# Nanobody design against a PemK/MazF family toxin

The target was a type II toxin-antitoxin system PemK/MazF family toxin.

Target sequence: MPRANPGEVWIVDLGLAAKVRPCLILGDYPKDDELALVIIVPHTTAVRNNRWEVSIPKTFLKTGVFHLQQLQAVPVVRLQRRIGELTEEELRLVRSKLSELLHLAPPAT

Starting nanobody, numbered sequentially: QVQLQESGGGLVQAGGSLRLSCVASGRIPDDNNWVWFRQAPGKERKFVAAILEGRPYYAESVKGRFTISRDNAKNTVHLQMNSLKPEDTAVYYCHSDNEKTGDEYWGKGTQVTVSS

The predicted pose of the binder on its target:
């Protein structure tokens, strides 16, 4: 089964309430000795215009946002299909906003 | 209040075809997502196919064999299942949800049995 890599966008079965959504993969695919979980952020067309919503237009997505407050771990078996990927610059934008959300330290100078 | 009802299941030999229908009892907004799941006895429910954001998506195990579509009336979603295999045997469920309102609807399921 192909592994999901950070920056890819996959269709994911989110489990609760049977919601299925495009999701950005943010974490590494787990190794055999790790929990079988991958870290994702869902895409939504239900835009609320808050600071934690990141708009990244892609031809494989309808107009919407990645909703950073919905950062979550999902079982790898819930990953269904890769539908595209972000560019390196787009992924950096998401990671920058995520670092702000989580109060992570800036990189060393 | 809106109810989904699946139909079109049954017994079919391997290599055969079935067409499932999911009919809503009332109006479903045009921007709803539609998903087909399946569940074999004693197994977890698994994704089969979806219309998300107006586009079709398929599980790898059914890609090229199954086709999801929505009628012009938009009250009905279909799953055309070709080249059926015994591992496709399951109860198939239709689900719809709206990203803006959070409303969601489930069907009761329809049995598909594929004999070898």
């Amino acid at each position: 089964m192909p592994r999901a890599n950070p920056g890819e966008v996959w269709i994911v079965d989110l489990g609760l309430a049977a919601k299925v959504r495009p999701c950005l993969i943010l974490g590494d695919y787990p190794k055999d000795d790790e929990l079988a979980l991958v870290i994702i952020v869902p895409h939504t067309t239900a835009v609320r215009n808050n600071r934690w919503e990141v708009s990244i237009p892609k031809t494989f997505l309808k107009t919407g946002v990645f909703h950073l407050q919905q950062l979550q771990a999902v079982p790898v078996v819930r990953l269904q299909r890769r539908i595209g990927e972000l560019t390196e610059e787009e992924l950096r934008l998401v990671r920058s906003k995520l670092s702000e959300l989580l109060h992570l330290a800036p990189p060393a100078t | 209040q809106v109810q989904l009802q699946e139909s079109g299941g049954g017994l079919v030999q391997a290599g055969g075809s079935l067409r499932l229908s999911c009919v809503a009892s009332g109006r479903i907004p045009d921007d709803n997502n539609w998903v087909w799941f399946r569940q074999a006895p004693g197994k977890e429910r698994k994704f089969v196919a979806a219309i998300l954001e107006g586009r079709p998506y398929y599980a790898e195990s059914v890609k090229g064999r199954f086709t999801i579509s929505r009628d012009n009336a938009k009250n009905t979603v279909h799953l055309q299942m070709n080249s059926l295999k015994p591992e496709d045997t399951a109860v198939y469920y239709c689900h719809s949800d709206n990203e803006k309102t959070g409303d969601e609807y489930w069907g009761k399921g329809t049995q598909v049995t594929v004999s070898s």

All structures and outcomes below were computed predictions, and none was measured experimentally.

## 1. Positions 52, 99 and 102

With phenylalanine in place of the nanobody's Leu52, tryptophan in place of Glu99 and leucine in place of Gly102, predicted affinity fell sharply. The variant could not be placed reliably on the target. In the starting design, which remained the template, Leu52 lay against target Ile11 and Val20, and Glu99 hydrogen-bonded to target Thr44 and Thr45. Bulky rings may have fitted these sites poorly.

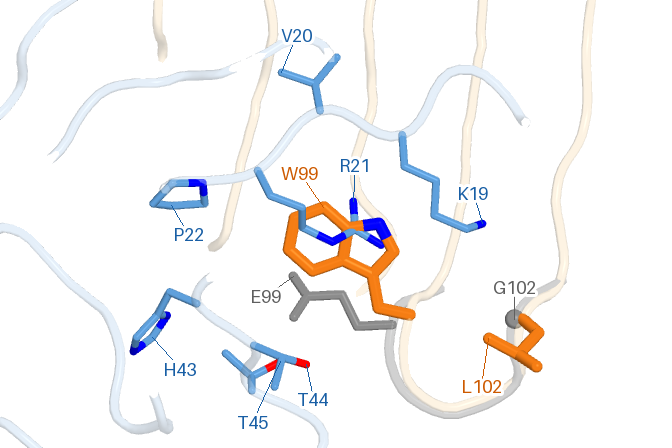
Trp99 and Leu102 overlaid on the template pose near target Arg21, Thr44 and Thr45, with old side chains gray, new ones orange and target residues blue. In every panel, a dashed line is a polar contact in that particular model; the discussion ignores those that don't recur across predictions.

## 2. Position 104

Asparagine in place of Glu104 was predicted to improve binding. This CDR3 glutamate had rested against target Ala17, which the shorter, neutral asparagine only grazed. No new contact explained the gain, though removing a charge beside a nonpolar residue may have helped. The variant became the template.

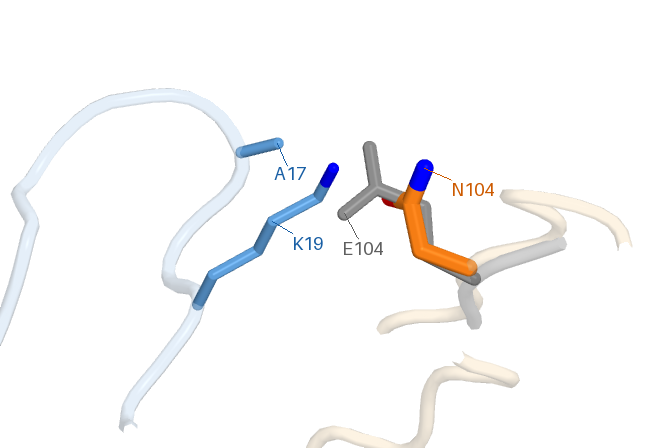
Asparagine in place of Glu104, beside target Ala17 and Lys19.

## 3. Positions 52, 97 and 99

Proline in place of Leu52, glutamate in place of Asp97 and glycine in place of Glu99 were predicted to impair binding severely. No dependable complex emerged. Asp97 had formed a salt bridge with target Arg21, whose geometry a longer acid might disturb. Glycine could not supply Glu99's side-chain hydrogen bonds, and proline may have distorted CDR2.

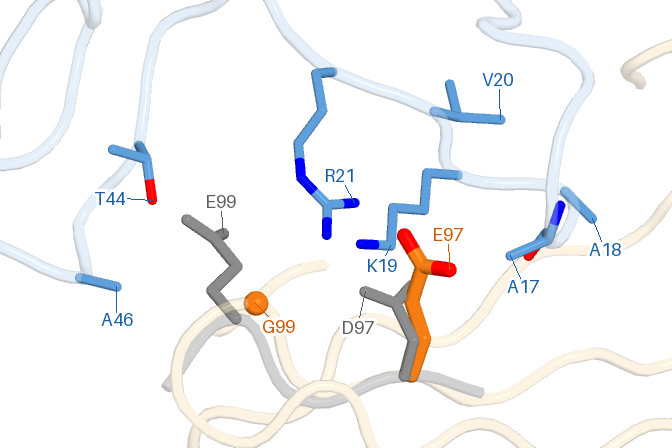
Gly99 and Glu97 overlaid on the template pose near target Arg21 and Thr44.

## 4. Positions 53, 100 and 104

A variant with tyrosine in place of Glu53, arginine in place of Lys100 and tryptophan in place of Asn104 greatly underperformed in silico. Its binding mode was uncertain. Glu53 had hydrogen-bonded to the target's His43 and Lys62 backbone, while Lys100 leaned on target Ala46. Every replacement was larger, making crowding a possible cause.

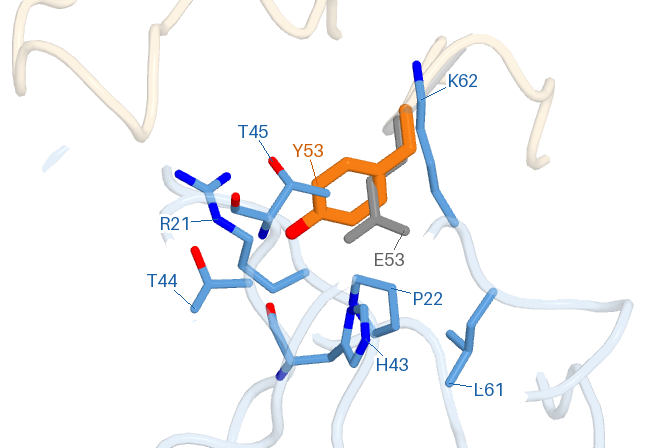
Tyr53 overlaid on the template pose near target His43, Thr45 and Lys62.

## 5. Positions 53, 57 and 99

Tyrosine in place of Glu53, tryptophan in place of Tyr57 and valine in place of Glu99 were predicted to diminish binding markedly. No trustworthy orientation was found. Both glutamates had made hydrogen bonds along the target's His43 to Thr45 stretch, so losing them was plausibly costly. Tryptophan also enlarged a ring that had sat against target Ile11 and Ile83.

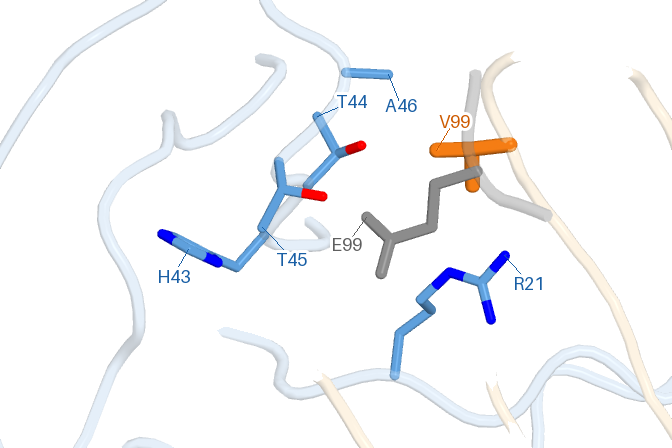
Val99 overlaid on the template pose near target Arg21, Thr44 and Thr45.

## 6. Positions 35, 52 and 100

With leucine in place of Val35, aspartate in place of Leu52 and arginine in place of Lys100, predicted affinity fell steeply. The new contacts could not be assigned. Val35 and Leu52 had both covered target Val20, and burying aspartate's charge against such a nonpolar surface would be expected to carry a penalty.

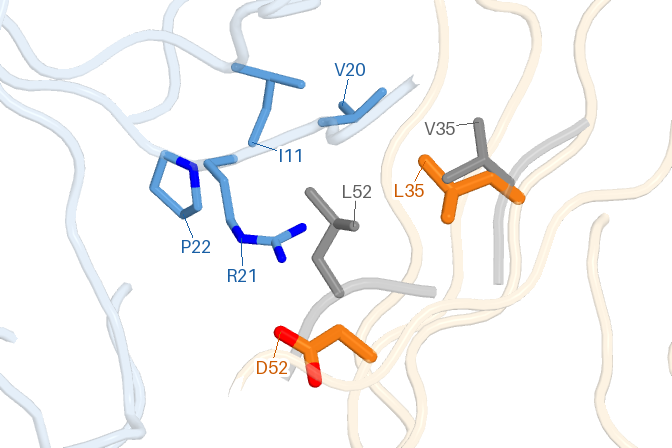
Asp52 and Leu35 overlaid on the template pose near target Ile11 and Val20.

## 7. Positions 57, 97 and 99

Threonine in place of Tyr57, histidine in place of Asp97 and arginine in place of Glu99 gave a variant that underperformed badly in silico. Its position on the target was unresolved. The acids beside target Arg21 were gone and a positive charge had arrived, possibly turning attraction into repulsion. Threonine also offered less surface to target Ile11 and Ile83.

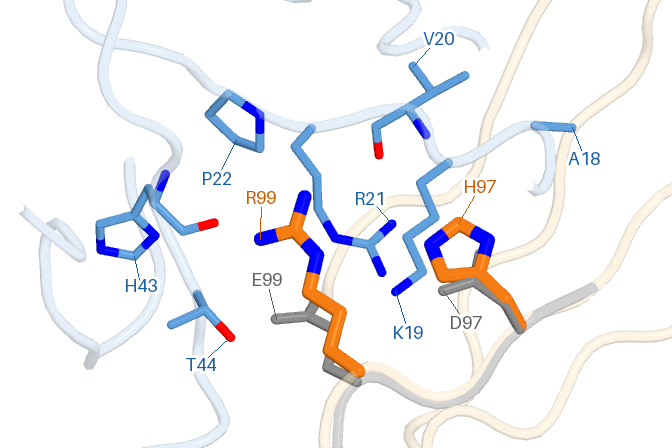
Arg99 and His97 overlaid on the template pose near target Lys19, Arg21 and Thr44.

## 8. Positions 29, 33 and 100

Aspartate in place of Pro29, methionine in place of Asn33 and alanine in place of Lys100 were predicted to impair binding greatly. No reliable complex formed, and the old contacts explained little: Pro29 had no persistent partner, Asn33 only brushed target Arg21, and Lys100 lay against target Ala46. Altered loop shape was one possibility.

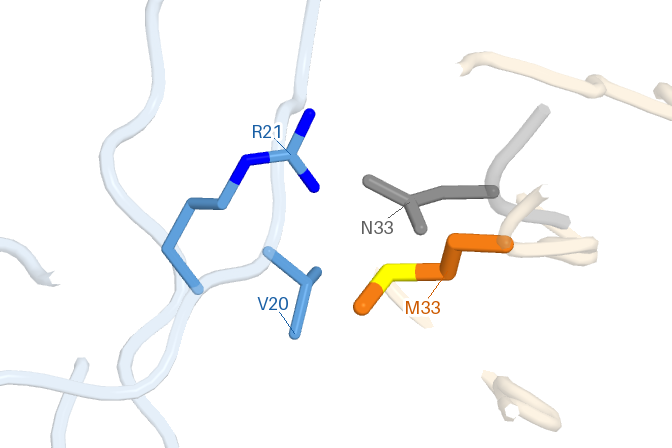
Methionine in place of Asn33, beside target Val20 and Arg21.

## 9. Positions 52, 53 and 55

With isoleucine in place of Leu52, leucine in place of Glu53 and valine in place of Arg55, predicted affinity fell far below the template's. Ile52 kept target Val20 but exchanged Ile11 for Pro22. Leu53 still touched target Thr45 but lost the hydrogen bonds to His43 and the Lys62 backbone. Val55 met target Lys62, giving up arginine's bonds to the target backbone at Thr59 and Phe60. Nonpolar contact apparently could not repay the combined loss of these CDR2 hydrogen bonds.

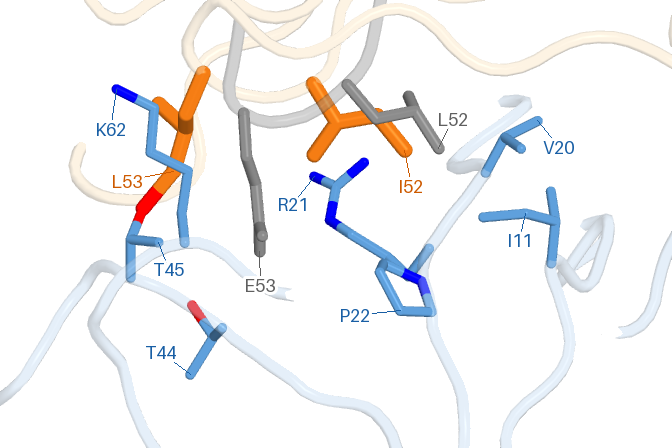
Leu53 and Ile52 beside target Val20, Pro22, Thr45 and Lys62.

## 10. Positions 53, 95 and 97

Leucine in place of Glu53, valine in place of His95 and glutamate in place of Asp97 were predicted to diminish binding severely. The variant had no well-defined placement. His95 had contacted target Ala18 and hydrogen-bonded to the neighbouring Ala17 backbone. Neither leucine nor valine can hydrogen-bond through its side chain, which may have compounded any strain on the salt bridge to target Arg21.

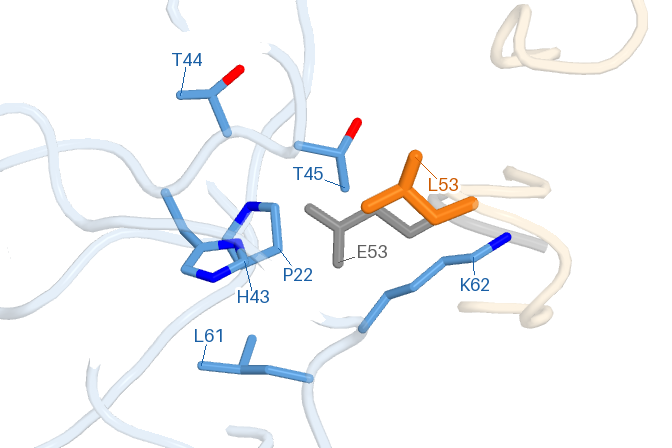
Leu53 overlaid on the template pose near target His43, Thr45 and Lys62.

## 11. Positions 55, 58 and 97

The variant with glutamine in place of Arg55, serine in place of Tyr58 and leucine in place of Asp97 underperformed in silico. Gln55 lost arginine's bonds to the target backbone and hardly reached Thr59. Ser58, like tyrosine, only skimmed target Arg81. Leu97 lay against target Lys19, abandoning the salt bridge to Arg21. The nanobody's Glu53 and Glu99 paired with that arginine instead, but Glu99 lost its hydrogen bonds to target Thr45, suggesting incomplete compensation.

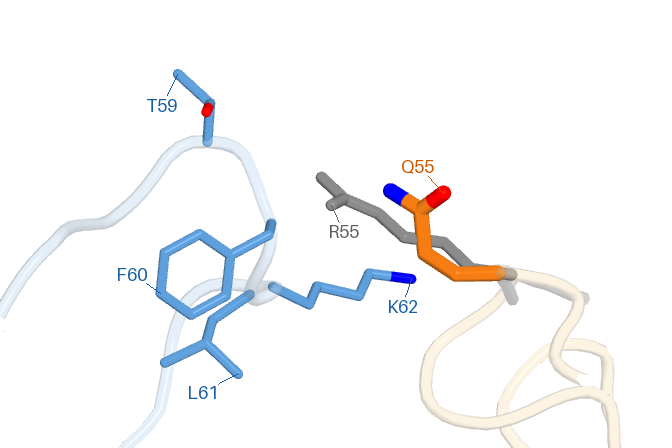
Glutamine in place of Arg55, beside target Thr59 and Phe60.

## 12. Positions 55, 57 and 58

With leucine in place of Arg55, histidine in place of Tyr57 and serine in place of Tyr58, predicted affinity rose. Leu55 traded hydrogen bonds for nonpolar contact with target Phe60 and Leu61, and His57 kept a ring against target Ile11 and Ile83. Ser58 hydrogen-bonded to target Arg81 through both backbone and side chain, while Glu53 gained contact with target Pro22. Serine had not made those bonds in variant 11, so its role probably depended on the accompanying changes. All three substitutions entered the template.

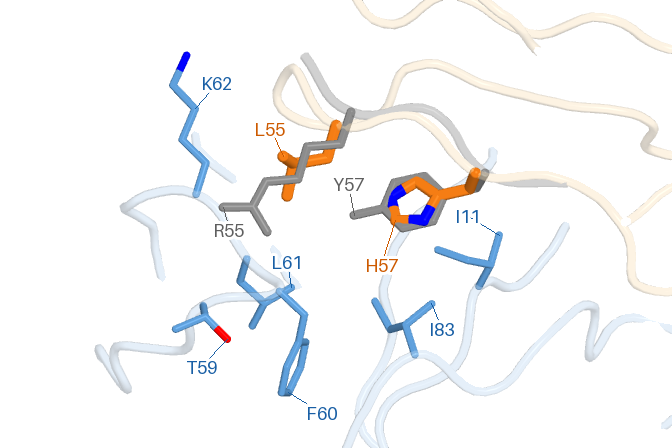
Leu55 and His57 beside target Ile11, Phe60, Leu61 and Ile83.

## 13. Positions 35, 53 and 58

Threonine in place of Val35, glutamine in place of Glu53 and tyrosine in place of Ser58 were predicted to impair binding. The more polar Thr35 scarcely met target Val20. Gln53 kept the bond to target His43 but not that to the Lys62 backbone, and Tyr58 forfeited the bonds to target Arg81. Leu55 also slipped off target Phe60. Any of these losses could have contributed.

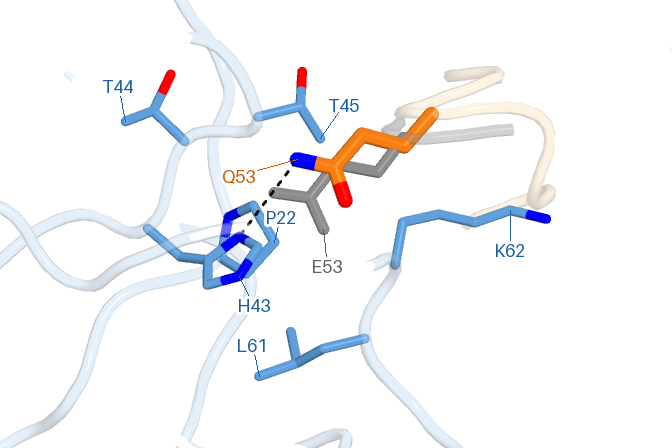
Glutamine in place of Glu53, beside target His43, Thr45 and Lys62.

## 14. Positions 52, 55 and 100

Carrying tyrosine in place of Leu52, threonine in place of Leu55 and phenylalanine in place of Lys100, this variant underperformed in silico by a wide margin. No convincing bound arrangement appeared. Leu52 had nestled among target Ile11, Val20 and Arg21, perhaps too snugly to allow tyrosine. Threonine also had less nonpolar surface for target Phe60 and Leu61.

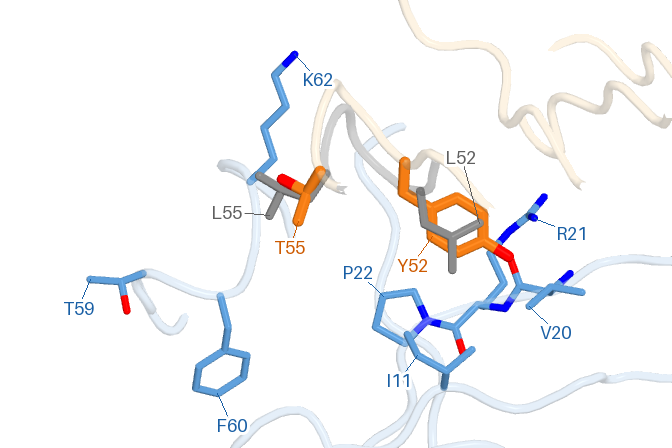
Tyr52 and Thr55 overlaid on the template pose near target Ile11, Val20 and Phe60.

## 15. Positions 33, 53 and 59

Leucine in place of Asn33, histidine in place of Glu53 and lysine in place of Ala59 were predicted to boost binding. Leu33 settled against target Arg21, which asparagine had only brushed. His53 hydrogen-bonded to target Thr45 instead of His43 and Lys62, and Lys59 just grazed target Gln80.

Elsewhere, Glu60 gained a backbone-to-backbone hydrogen bond with target Gln80, and Glu99 a salt bridge with target Arg21. Leu52 shifted from target Ile11, Val20 and Arg21 to Pro22. The benefit may have come from this wider rearrangement, and all three substitutions joined the template.

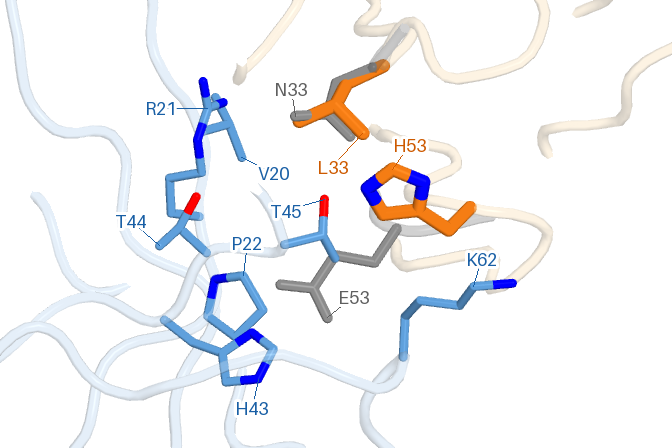
His53 and Leu33 beside target Arg21, Thr45 and Lys62.

## 16. Positions 33, 55 and 95

With phenylalanine in place of Leu33, arginine in place of Leu55 and aspartate in place of His95, predicted affinity fell. Phe33 still lay against target Arg21, and Arg55 moved from target Leu61 to Phe60 and the Thr59 backbone. Asp95 lost histidine's contact with target Ala18. His53 left target Thr45 for Leu61 and the Lys62 backbone, and Ser58 lost its side-chain bond to target Arg81. Although Leu52 regained target Ile11, the losses seemingly outweighed the gains, and the template was kept.

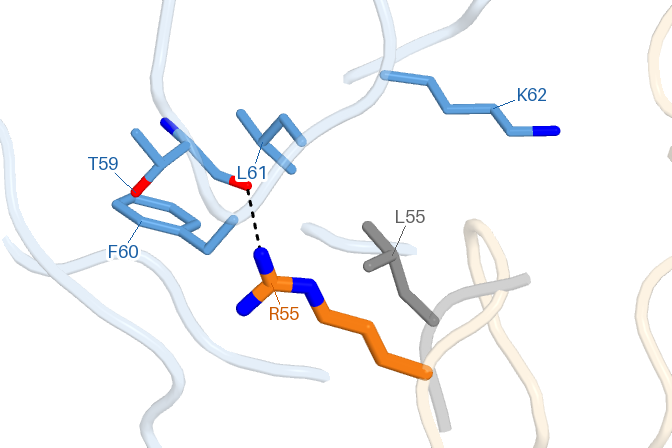
Arginine in place of Leu55, beside target Thr59, Phe60 and Leu61.

## The resulting design

Variant 15 was the best overall and far outperformed the starting nanobody in silico. It carried Leu33, His53, Leu55, His57, Ser58, Lys59 and Asn104, and its interface was modelled with confidence.

Final sequence: QVQLQESGGGLVQAGGSLRLSCVASGRIPDDNLWVWFRQAPGKERKFVAAILHGLPHSKESVKGRFTISRDNAKNTVHLQMNSLKPEDTAVYYCHSDNEKTGDNYWGKGTQVTVSS

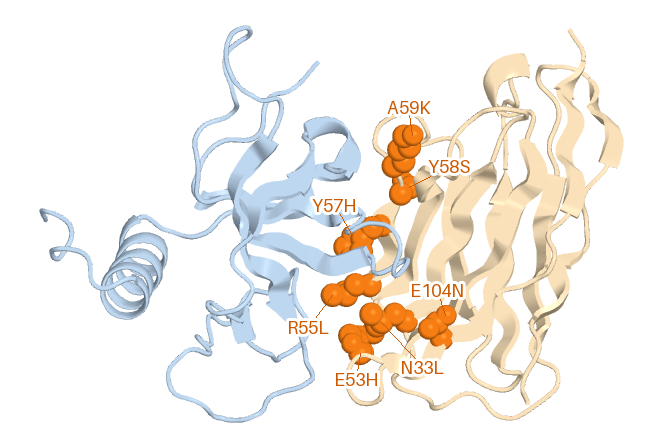
The final complex, with the target pale blue, the nanobody pale orange and side chains that differ from the start as orange spheres.

## What this target wants from a binder

Only Asn104 was tested alone, so the other preferences were inferred from combined substitutions.

The predictions favored surrounding target Arg21 with the acids Asp97 and Glu99 and the nonpolar Leu33. Glu99 also hydrogen-bonded to target Thr44 and Thr45, and His53 to the latter. A small hydroxyl side chain at position 58 could bond to target Arg81, alongside a salt bridge from the nanobody's Glu60. Neutral asparagine was preferred to glutamate at position 104.

For the target's nonpolar patches, the predictions favored moderate aliphatic side chains: Val35 on target Val20, Leu52 on target Pro22 and Leu55 on target Leu61. Rings extended the coverage, with His57 on target Ile11 and Ile83, Phe47 on target Ile11 and Val20, and Phe37, His95 and Trp106 around target Ala18.

The predictions argued against removing the acids at 97 and 99, lengthening Asp97, or putting leucine or tyrosine at 53. Every variant that replaced Val35, Leu52, His95 or Lys100 also underperformed in silico, which made keeping them the safer choice.